# Minibinder mutations against a clostridial PRD domain-containing protein

The target was a PRD domain-containing protein from Clostridia.

Target sequence: MDSEILERLEILHTSGQISEQDKDRTIKAINYLENKLKIKVEKEMGGMFATHLAKALSRIACNEAIEESSEEAEVAVREHPEILREAEILFEDTLGIKDVPKGEINFIAMYMNLLLNS

Starting binder sequence: SYEELKKLEEEQKKLIEEFAELYAEFMATPPGSPKQEEIGKQIRKVLVMLFIVTQKIVKVKKELSQ

Predicted starting complex, target first:
Amino acid sequence: MDSEILERLEILHTSGQISEQDKDRTIKAINYLENKLKIKVEKEMGGMFATHLAKALSRIACNEAIEESSEEAEVAVREHPEILREAEILFEDTLGIKDVPKGEINFIAMYMNLLLNS
Amino acid sequence: SYEELKKLEEEQKKLIEEFAELYAEFMATPPGSPKQEEIGKQIRKVLVMLFIVTQKIVKVKKELSQ
Repeated sequence: MDSEILERLEILHTSGQISEQDKDRTIKAINYLENKLKIKVEKEMGGMFATHLAKALSRIACNEAIEESSEEAEVAVREHPEILREAEILFEDTLGIKDVPKGEINFIAMYMNLLLNS
Repeated sequence: SYEELKKLEEEQKKLIEEFAELYAEFMATPPGSPKQEEIGKQIRKVLVMLFIVTQKIVKVKKELSQ
């Protein structure tokens, strides 16, 4: 894992924006993406992904998950079911988090796609 | 066409720049504030547009590589 990504996650944790569990889950997710899916989480886009994933996990843990996805986002992601499925697997299988709302899943799927295609 | 690809790549570059600027503003805004929530909404809109443009680029590149 990129050391700058780890440093960003530590700053989020020490500033009180995410919990230790949120940080550990984000690290686990990034390791999964890099090792299993060969998605590189690095550079500025990787840092933004790590930050938004960590904050999404914080929202979910606090019962503040973004529940709804815009119609535009739903249509766009539906045309690419492979990346949507990988985002579902990430939350449910890798992180053990069930019933994650579309608002969180769709945005993580779109982020993953940008990392894969950038 | 190569001209279509160039236009899409210019649009993608502008969206990536806007995304990075919104991200920086988001991180500089107090967590939980109404301003940060509004910036978060803008980031999500730009992400949708960036996703769409990126997929168009992938499609056009595939067509040109025949």

Every structure and outcome described here was predicted by computation, and none was measured in a laboratory.

## The aromatic side chains of the binder's helices

The first candidate carried Phe51Leu, in the binder's second helix, and predicted binding was about the same as for the starting design. Phe51 had nestled among the target's Ala76, Val77, His80, Met110 and Asn113. With leucine, the binder was modelled in a different pose, where this side chain met the target's Thr51 and His52. The tie therefore did not show that leucine could fill the original site, and the starting design remained the running best.

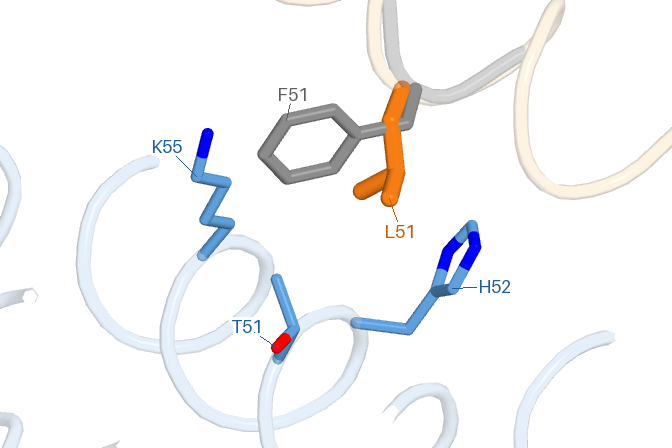
Phe51Leu, with the old binder laid onto the new pose, the old side chain in gray, the new one in orange and the target's Thr51, His52 and Lys55 in blue. These views use one predicted model apiece and draw its polar contacts as dashes; the description keeps to bonds found in a majority of the models.

Phe51Val, at the same position, was predicted to be damaging. The binder could no longer be placed with confidence, so valine's contacts were unknown. A short, branched side chain probably could not span the target surface from Ala76 to Met110 as the ring had. Phe51 stayed.

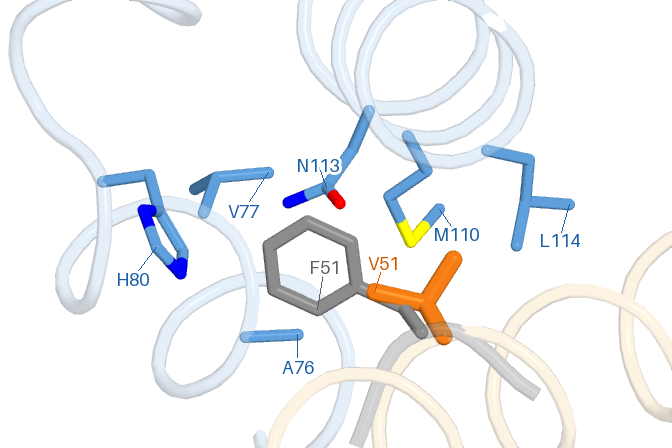
Phe51Val, shown with the target's Ala76, Val77, His80, Met110 and Asn113.

With Tyr23Trp, in the first helix, predicted binding became much stronger. Tyrosine had rested against the target's Met48, Thr51 and His52 and made hydrogen bonds to its Arg8 and Thr51. Tryptophan covered the same residues but traded those bonds for one to the target's Tyr111. The broader indole may have filled this surface better while offering its NH to the tyrosine hydroxyl. This candidate became the running best.

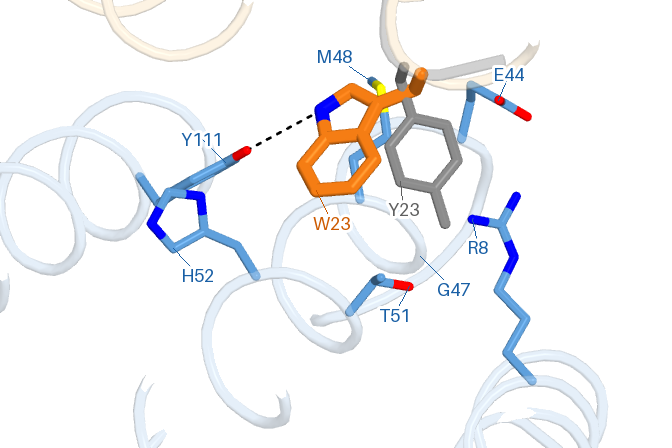
Tyr23Trp among the target's Arg8, Met48, Thr51, His52 and Tyr111.

Phe26Tyr, a turn further along, was predicted to be advantageous. Both rings lay against the target's Lys55. Elsewhere, binder Ala20 gained contact with target Glu44, and binder Gln36 formed a hydrogen bond to target Gln17. A hydroxyl may suit the polar surroundings of a lysine, although no new bond at position 26 explained the gain. Tyr26 joined Trp23 in the running best.

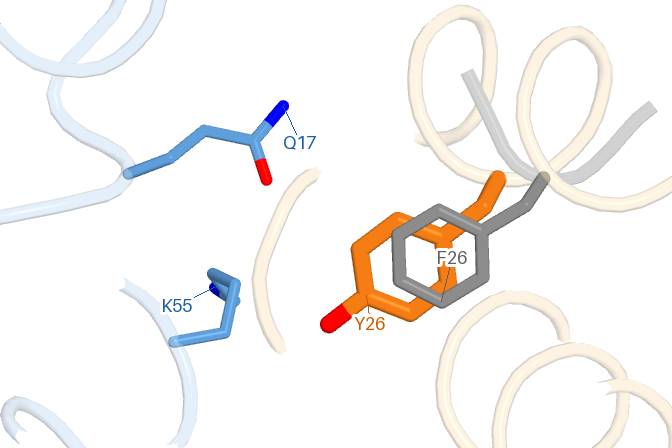
Phe26Tyr with the target's Gln17 and Lys55.

## The surface around the target's His80

The next candidate made Gln55Glu in the second helix, and predicted binding was far weaker. In the running best, Gln55 had leaned on the target's His80 and hydrogen bonded to it, whereas glutamate gave no reliable arrangement of the complex. Its shape is nearly the same, but it carries a negative charge and lacks the amide's donor group. That charge may have been unwelcome near the target's Glu79. The mutation was dropped.

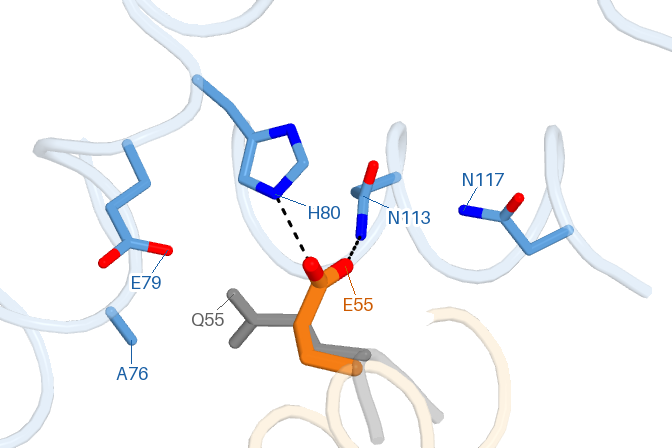
Gln55Glu, shown with the target's Glu79, His80 and Asn113.

Phe51Met was predicted to be severely damaging. The ring had still occupied its site between the target's Ala76, Val77, His80, Met110 and Asn113, but with methionine the binder's position became uncertain. Since leucine, valine and methionine had all failed to preserve a confident version of the original pose, this site seemed to need a broad, rigid ring as well as hydrophobicity. Phe51 was retained.

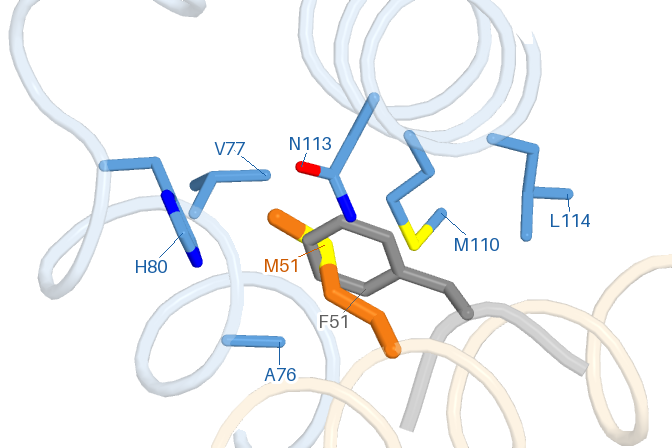
Phe51Met with the target's Ala76, Val77, His80, Met110 and Asn113.

Gln55Phe weakened predicted binding. The ring touched the target's His80, Ile83 and Asn113 but could not keep glutamine's hydrogen bond to His80. Binder Leu47 and Thr54 gained contacts with target Leu114 and Asn117, respectively, while binder Phe19, Ala20 and Gln36 lost their links to target Met45, Glu44 and Gln17. The bulkier group may have tilted the binder, helping one region at another's expense. The running best was unchanged.

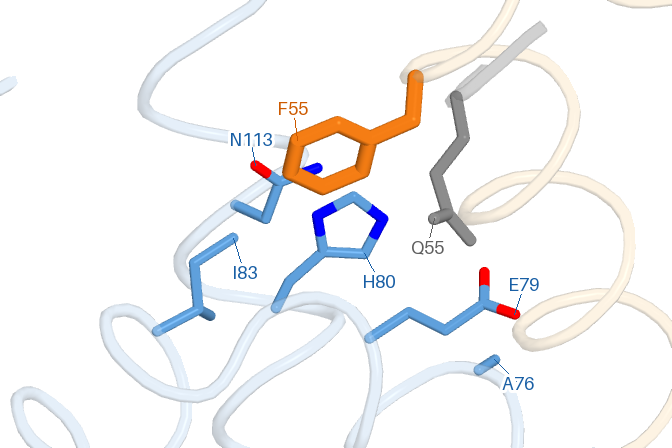
Gln55Phe beside the target's His80, Ile83 and Asn113.

For Gln55Asn, predicted binding was stronger. The shorter amide stayed against the target's His80, but its hydrogen bond now went to the target's Asn113, and binder Ala20 lost touch with target Glu44. Taken with glutamate and phenylalanine, this suggested that the site preferred a neutral amide, with the shorter one perhaps fitting more easily and having less flexibility to lose. Asn55 was carried forward.

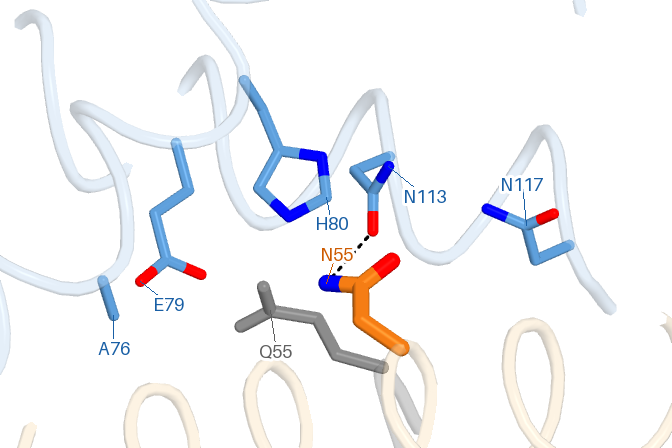
Gln55Asn near the target's Glu79, His80 and Asn113.

## Around the target's Phe107 and Tyr111, and the binder's loop

Arg44Gln, in the second helix, was predicted to be highly damaging. Arginine had stretched across the target's His52, Ile66 and Phe107, despite lying near the positive charge of its Arg59. Glutamine reached only Phe107. Neither removing that possible repulsion nor gaining a hydrogen bond from binder Asn55 to target His80 compensated, so arginine's long reach probably mattered more. Arg44 stayed.

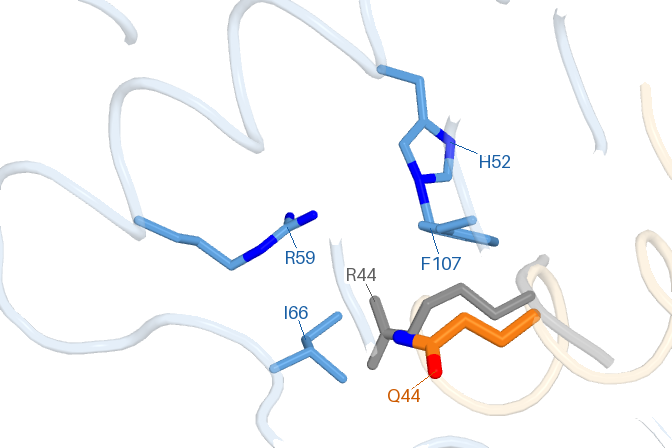
Arg44Gln with the target's His52, Arg59, Ile66 and Phe107.

Phe19Leu, in the first helix, was predicted to be advantageous. Phenylalanine had contacted the target's Met45, Met48 and Tyr111, and leucine kept only Met48. However, binder Ala20 and Val48 picked up target Glu44 and Glu72, binder Asn55 added a hydrogen bond to target His80, and binder Arg44 was no longer close to target Arg59. The smaller side chain may have let the whole binder settle more comfortably. This became the running best.

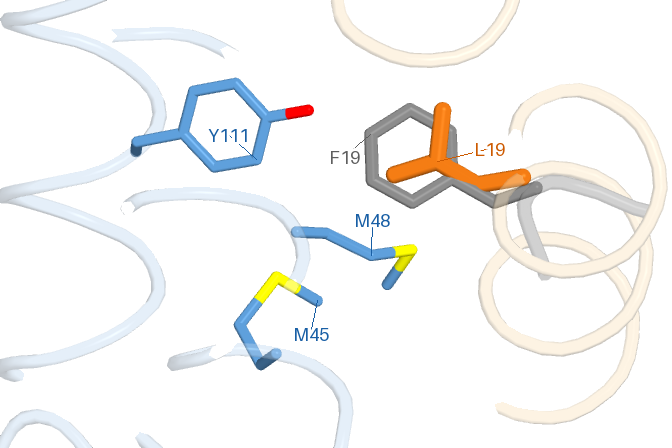
Phe19Leu facing the target's Met45, Met48 and Tyr111.

In the loop between the binder's helices, Thr29Asn left predicted binding essentially unchanged. Threonine had made no consistent contact with the target, and asparagine only grazed its Gln17, which binder Met27 now also met. The position was probably too peripheral for this polar exchange to matter, and the mutation was not kept.

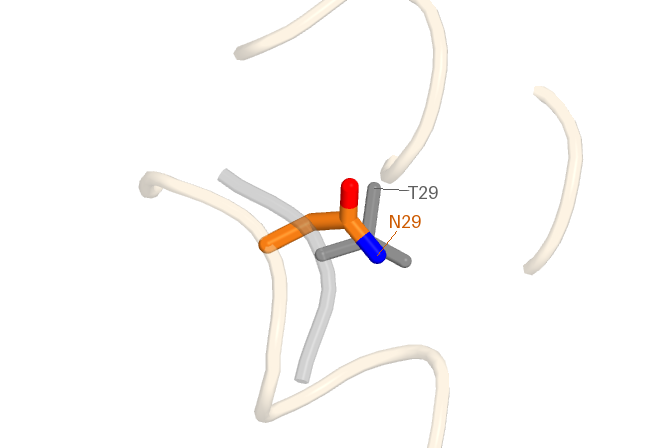
Thr29Asn in the binder's loop, with no target residue near enough to be drawn.

The candidate with Ile43Val, in the second helix, had much weaker predicted binding. Isoleucine had merely brushed the target's His52 and Tyr111, and valine kept only the faint contact with His52. So small a difference did not explain so large a loss. Ile43 might have supported neighbouring binder side chains, but that was conjecture. The running best kept isoleucine.

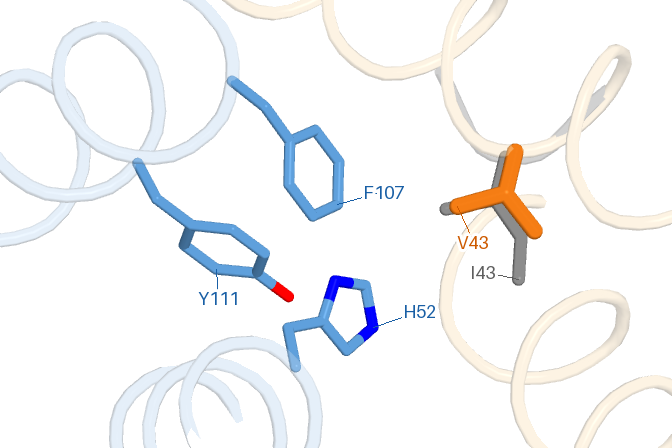
Ile43Val near the target's His52, Phe107 and Tyr111.

Ile43His was also predicted to be very damaging. Histidine engaged the target more than isoleucine had, pressing against His52 and hydrogen bonding to Tyr111. But binder Trp23 lost its own bond to Tyr111, and binder Ala20 left target Glu44, though binder Leu19 gained target Met45. Histidine may have competed with Trp23 for the same partner. Together with valine, it suggested a position sensitive to side-chain shape, and Ile43 remained.

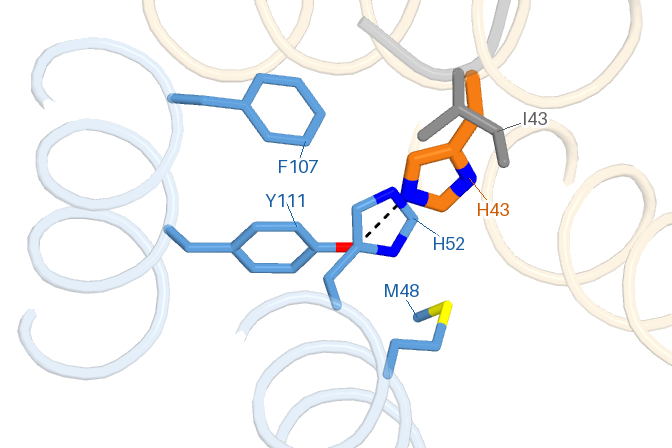
Ile43His with the target's Met48, His52, Phe107 and Tyr111.

Val48Ala, further along the second helix, sharply weakened predicted binding. Valine had sat between the target's Glu72, Ala73, Phe107 and Met110, and with alanine no dependable model of the complex emerged. A lone methyl group was probably too small to bridge these target helices, so the mutation was set aside.

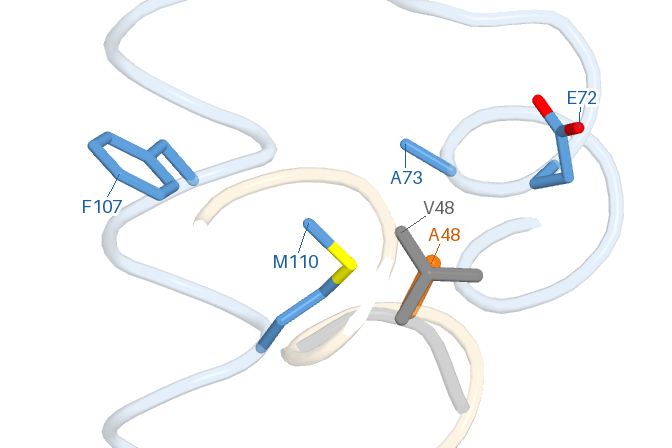
Val48Ala, shown with the target's Glu72, Ala73, Phe107 and Met110.

Val48Ile was predicted to be tolerated, with no clear gain. Like valine, isoleucine touched the target's Glu72, Ala73, Phe107 and Met110. The site appeared to need at least valine's hydrophobic bulk, and to have room for an extra carbon without rewarding it. Val48 stayed in the running best.

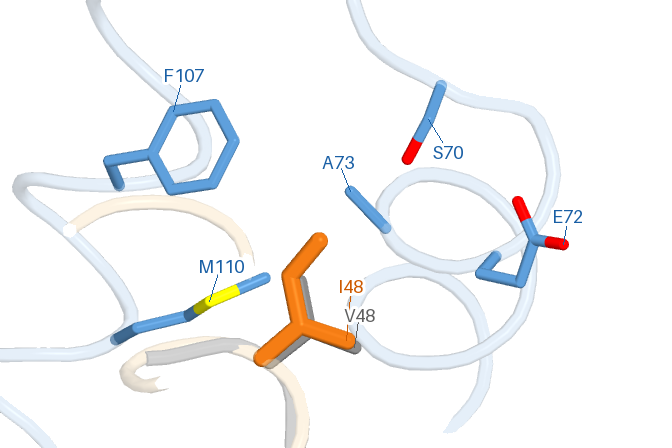
Val48Ile among the target's Ser70, Glu72, Ala73, Phe107 and Met110.

## The rim at the target's Asn117 and Lys55

Val58Lys, toward the end of the second helix, made little difference to predicted binding. Valine had rested on the target's Asn117, which lysine only skimmed. At this edge the charged tip could presumably remain in water, and the reduced contact seemed to cost little. The mutation was not carried forward.

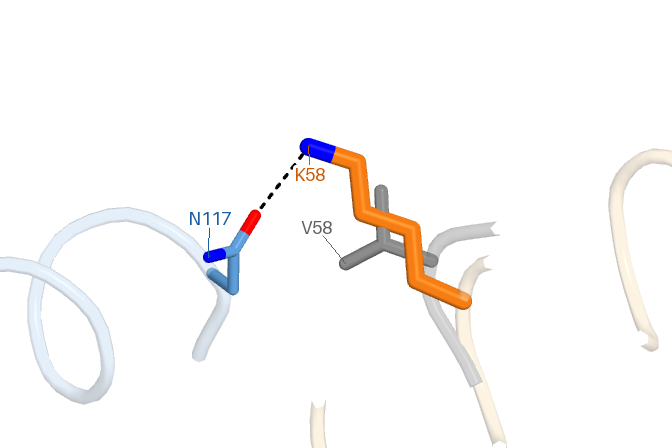
Val58Lys beside the target's Asn117.

Tyr26Met, in the first helix, was predicted to be tolerated, leaving the running best in place. Tyrosine had lain along the target's Lys55, whereas methionine found no lasting partner on the target. Binder Trp23 took up contact with Lys55, which may have offset the loss. A ring at position 26 thus appeared dispensable in this design, even though tyrosine had earlier improved on phenylalanine.

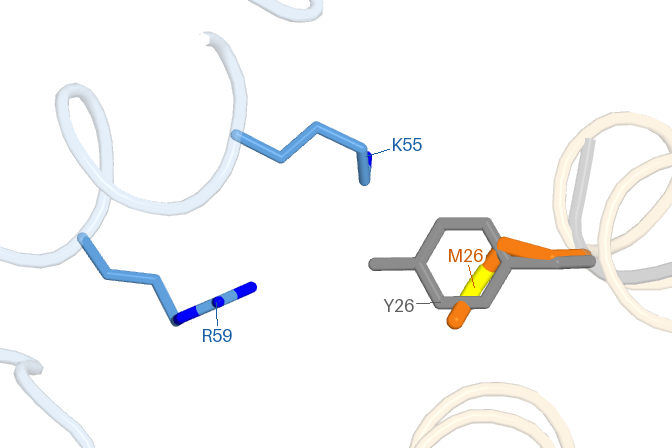
Tyr26Met with the target's Lys55 and Arg59.

## The interface as a whole

The best design overall combined Phe19Leu, Tyr23Trp, Phe26Tyr and Gln55Asn. Its predicted binding was far stronger than that of the starting design, and its interface was modelled with confidence.

Final binder sequence: SYEELKKLEEEQKKLIEELAELWAEYMATPPGSPKQEEIGKQIRKVLVMLFIVTNKIVKVKKELSQ

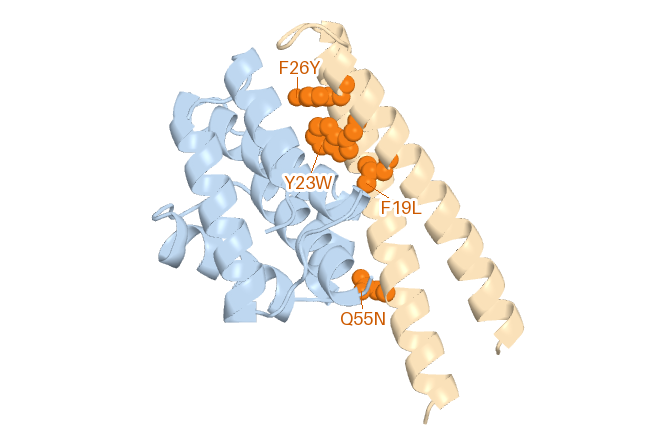
The whole final complex, with the target in pale blue, the binder in pale orange and the side chains that differ from the start as orange spheres.

On the binder's first helix, the predictions favored tryptophan at position 23, covering the target's Met48, Thr51 and His52 and hydrogen bonding to its Tyr111. They preferred leucine to phenylalanine at binder position 19, beside target Met48. At binder position 26, near target Lys55, they preferred tyrosine to phenylalanine, with methionine doing about as well as tyrosine.

On the second helix, they favored phenylalanine at 51 for the site between the target's Ala76, His80 and Met110, and valine or isoleucine at 48 against the target's Ala73 and Phe107. They also favored a long arginine at 44, isoleucine at 43, and a short neutral amide at 55 that could hydrogen bond to the target's His80 and Asn113. Binder Leu47, Leu50, Ile52 and Thr54 completed this face but were never varied, while positions 29 and 58 each accepted a polar replacement.

The predictions argued against shortening binder residues 43, 44 or 48, putting histidine at 43, or placing an acid or a bulky ring at 55. Replacing the ring at 51 either weakened predicted binding or changed the pose. Extra contacts at a mutated residue were an unreliable guide, and the favored side chains seemed to be those that suited their own site while leaving the rest of the binder well seated.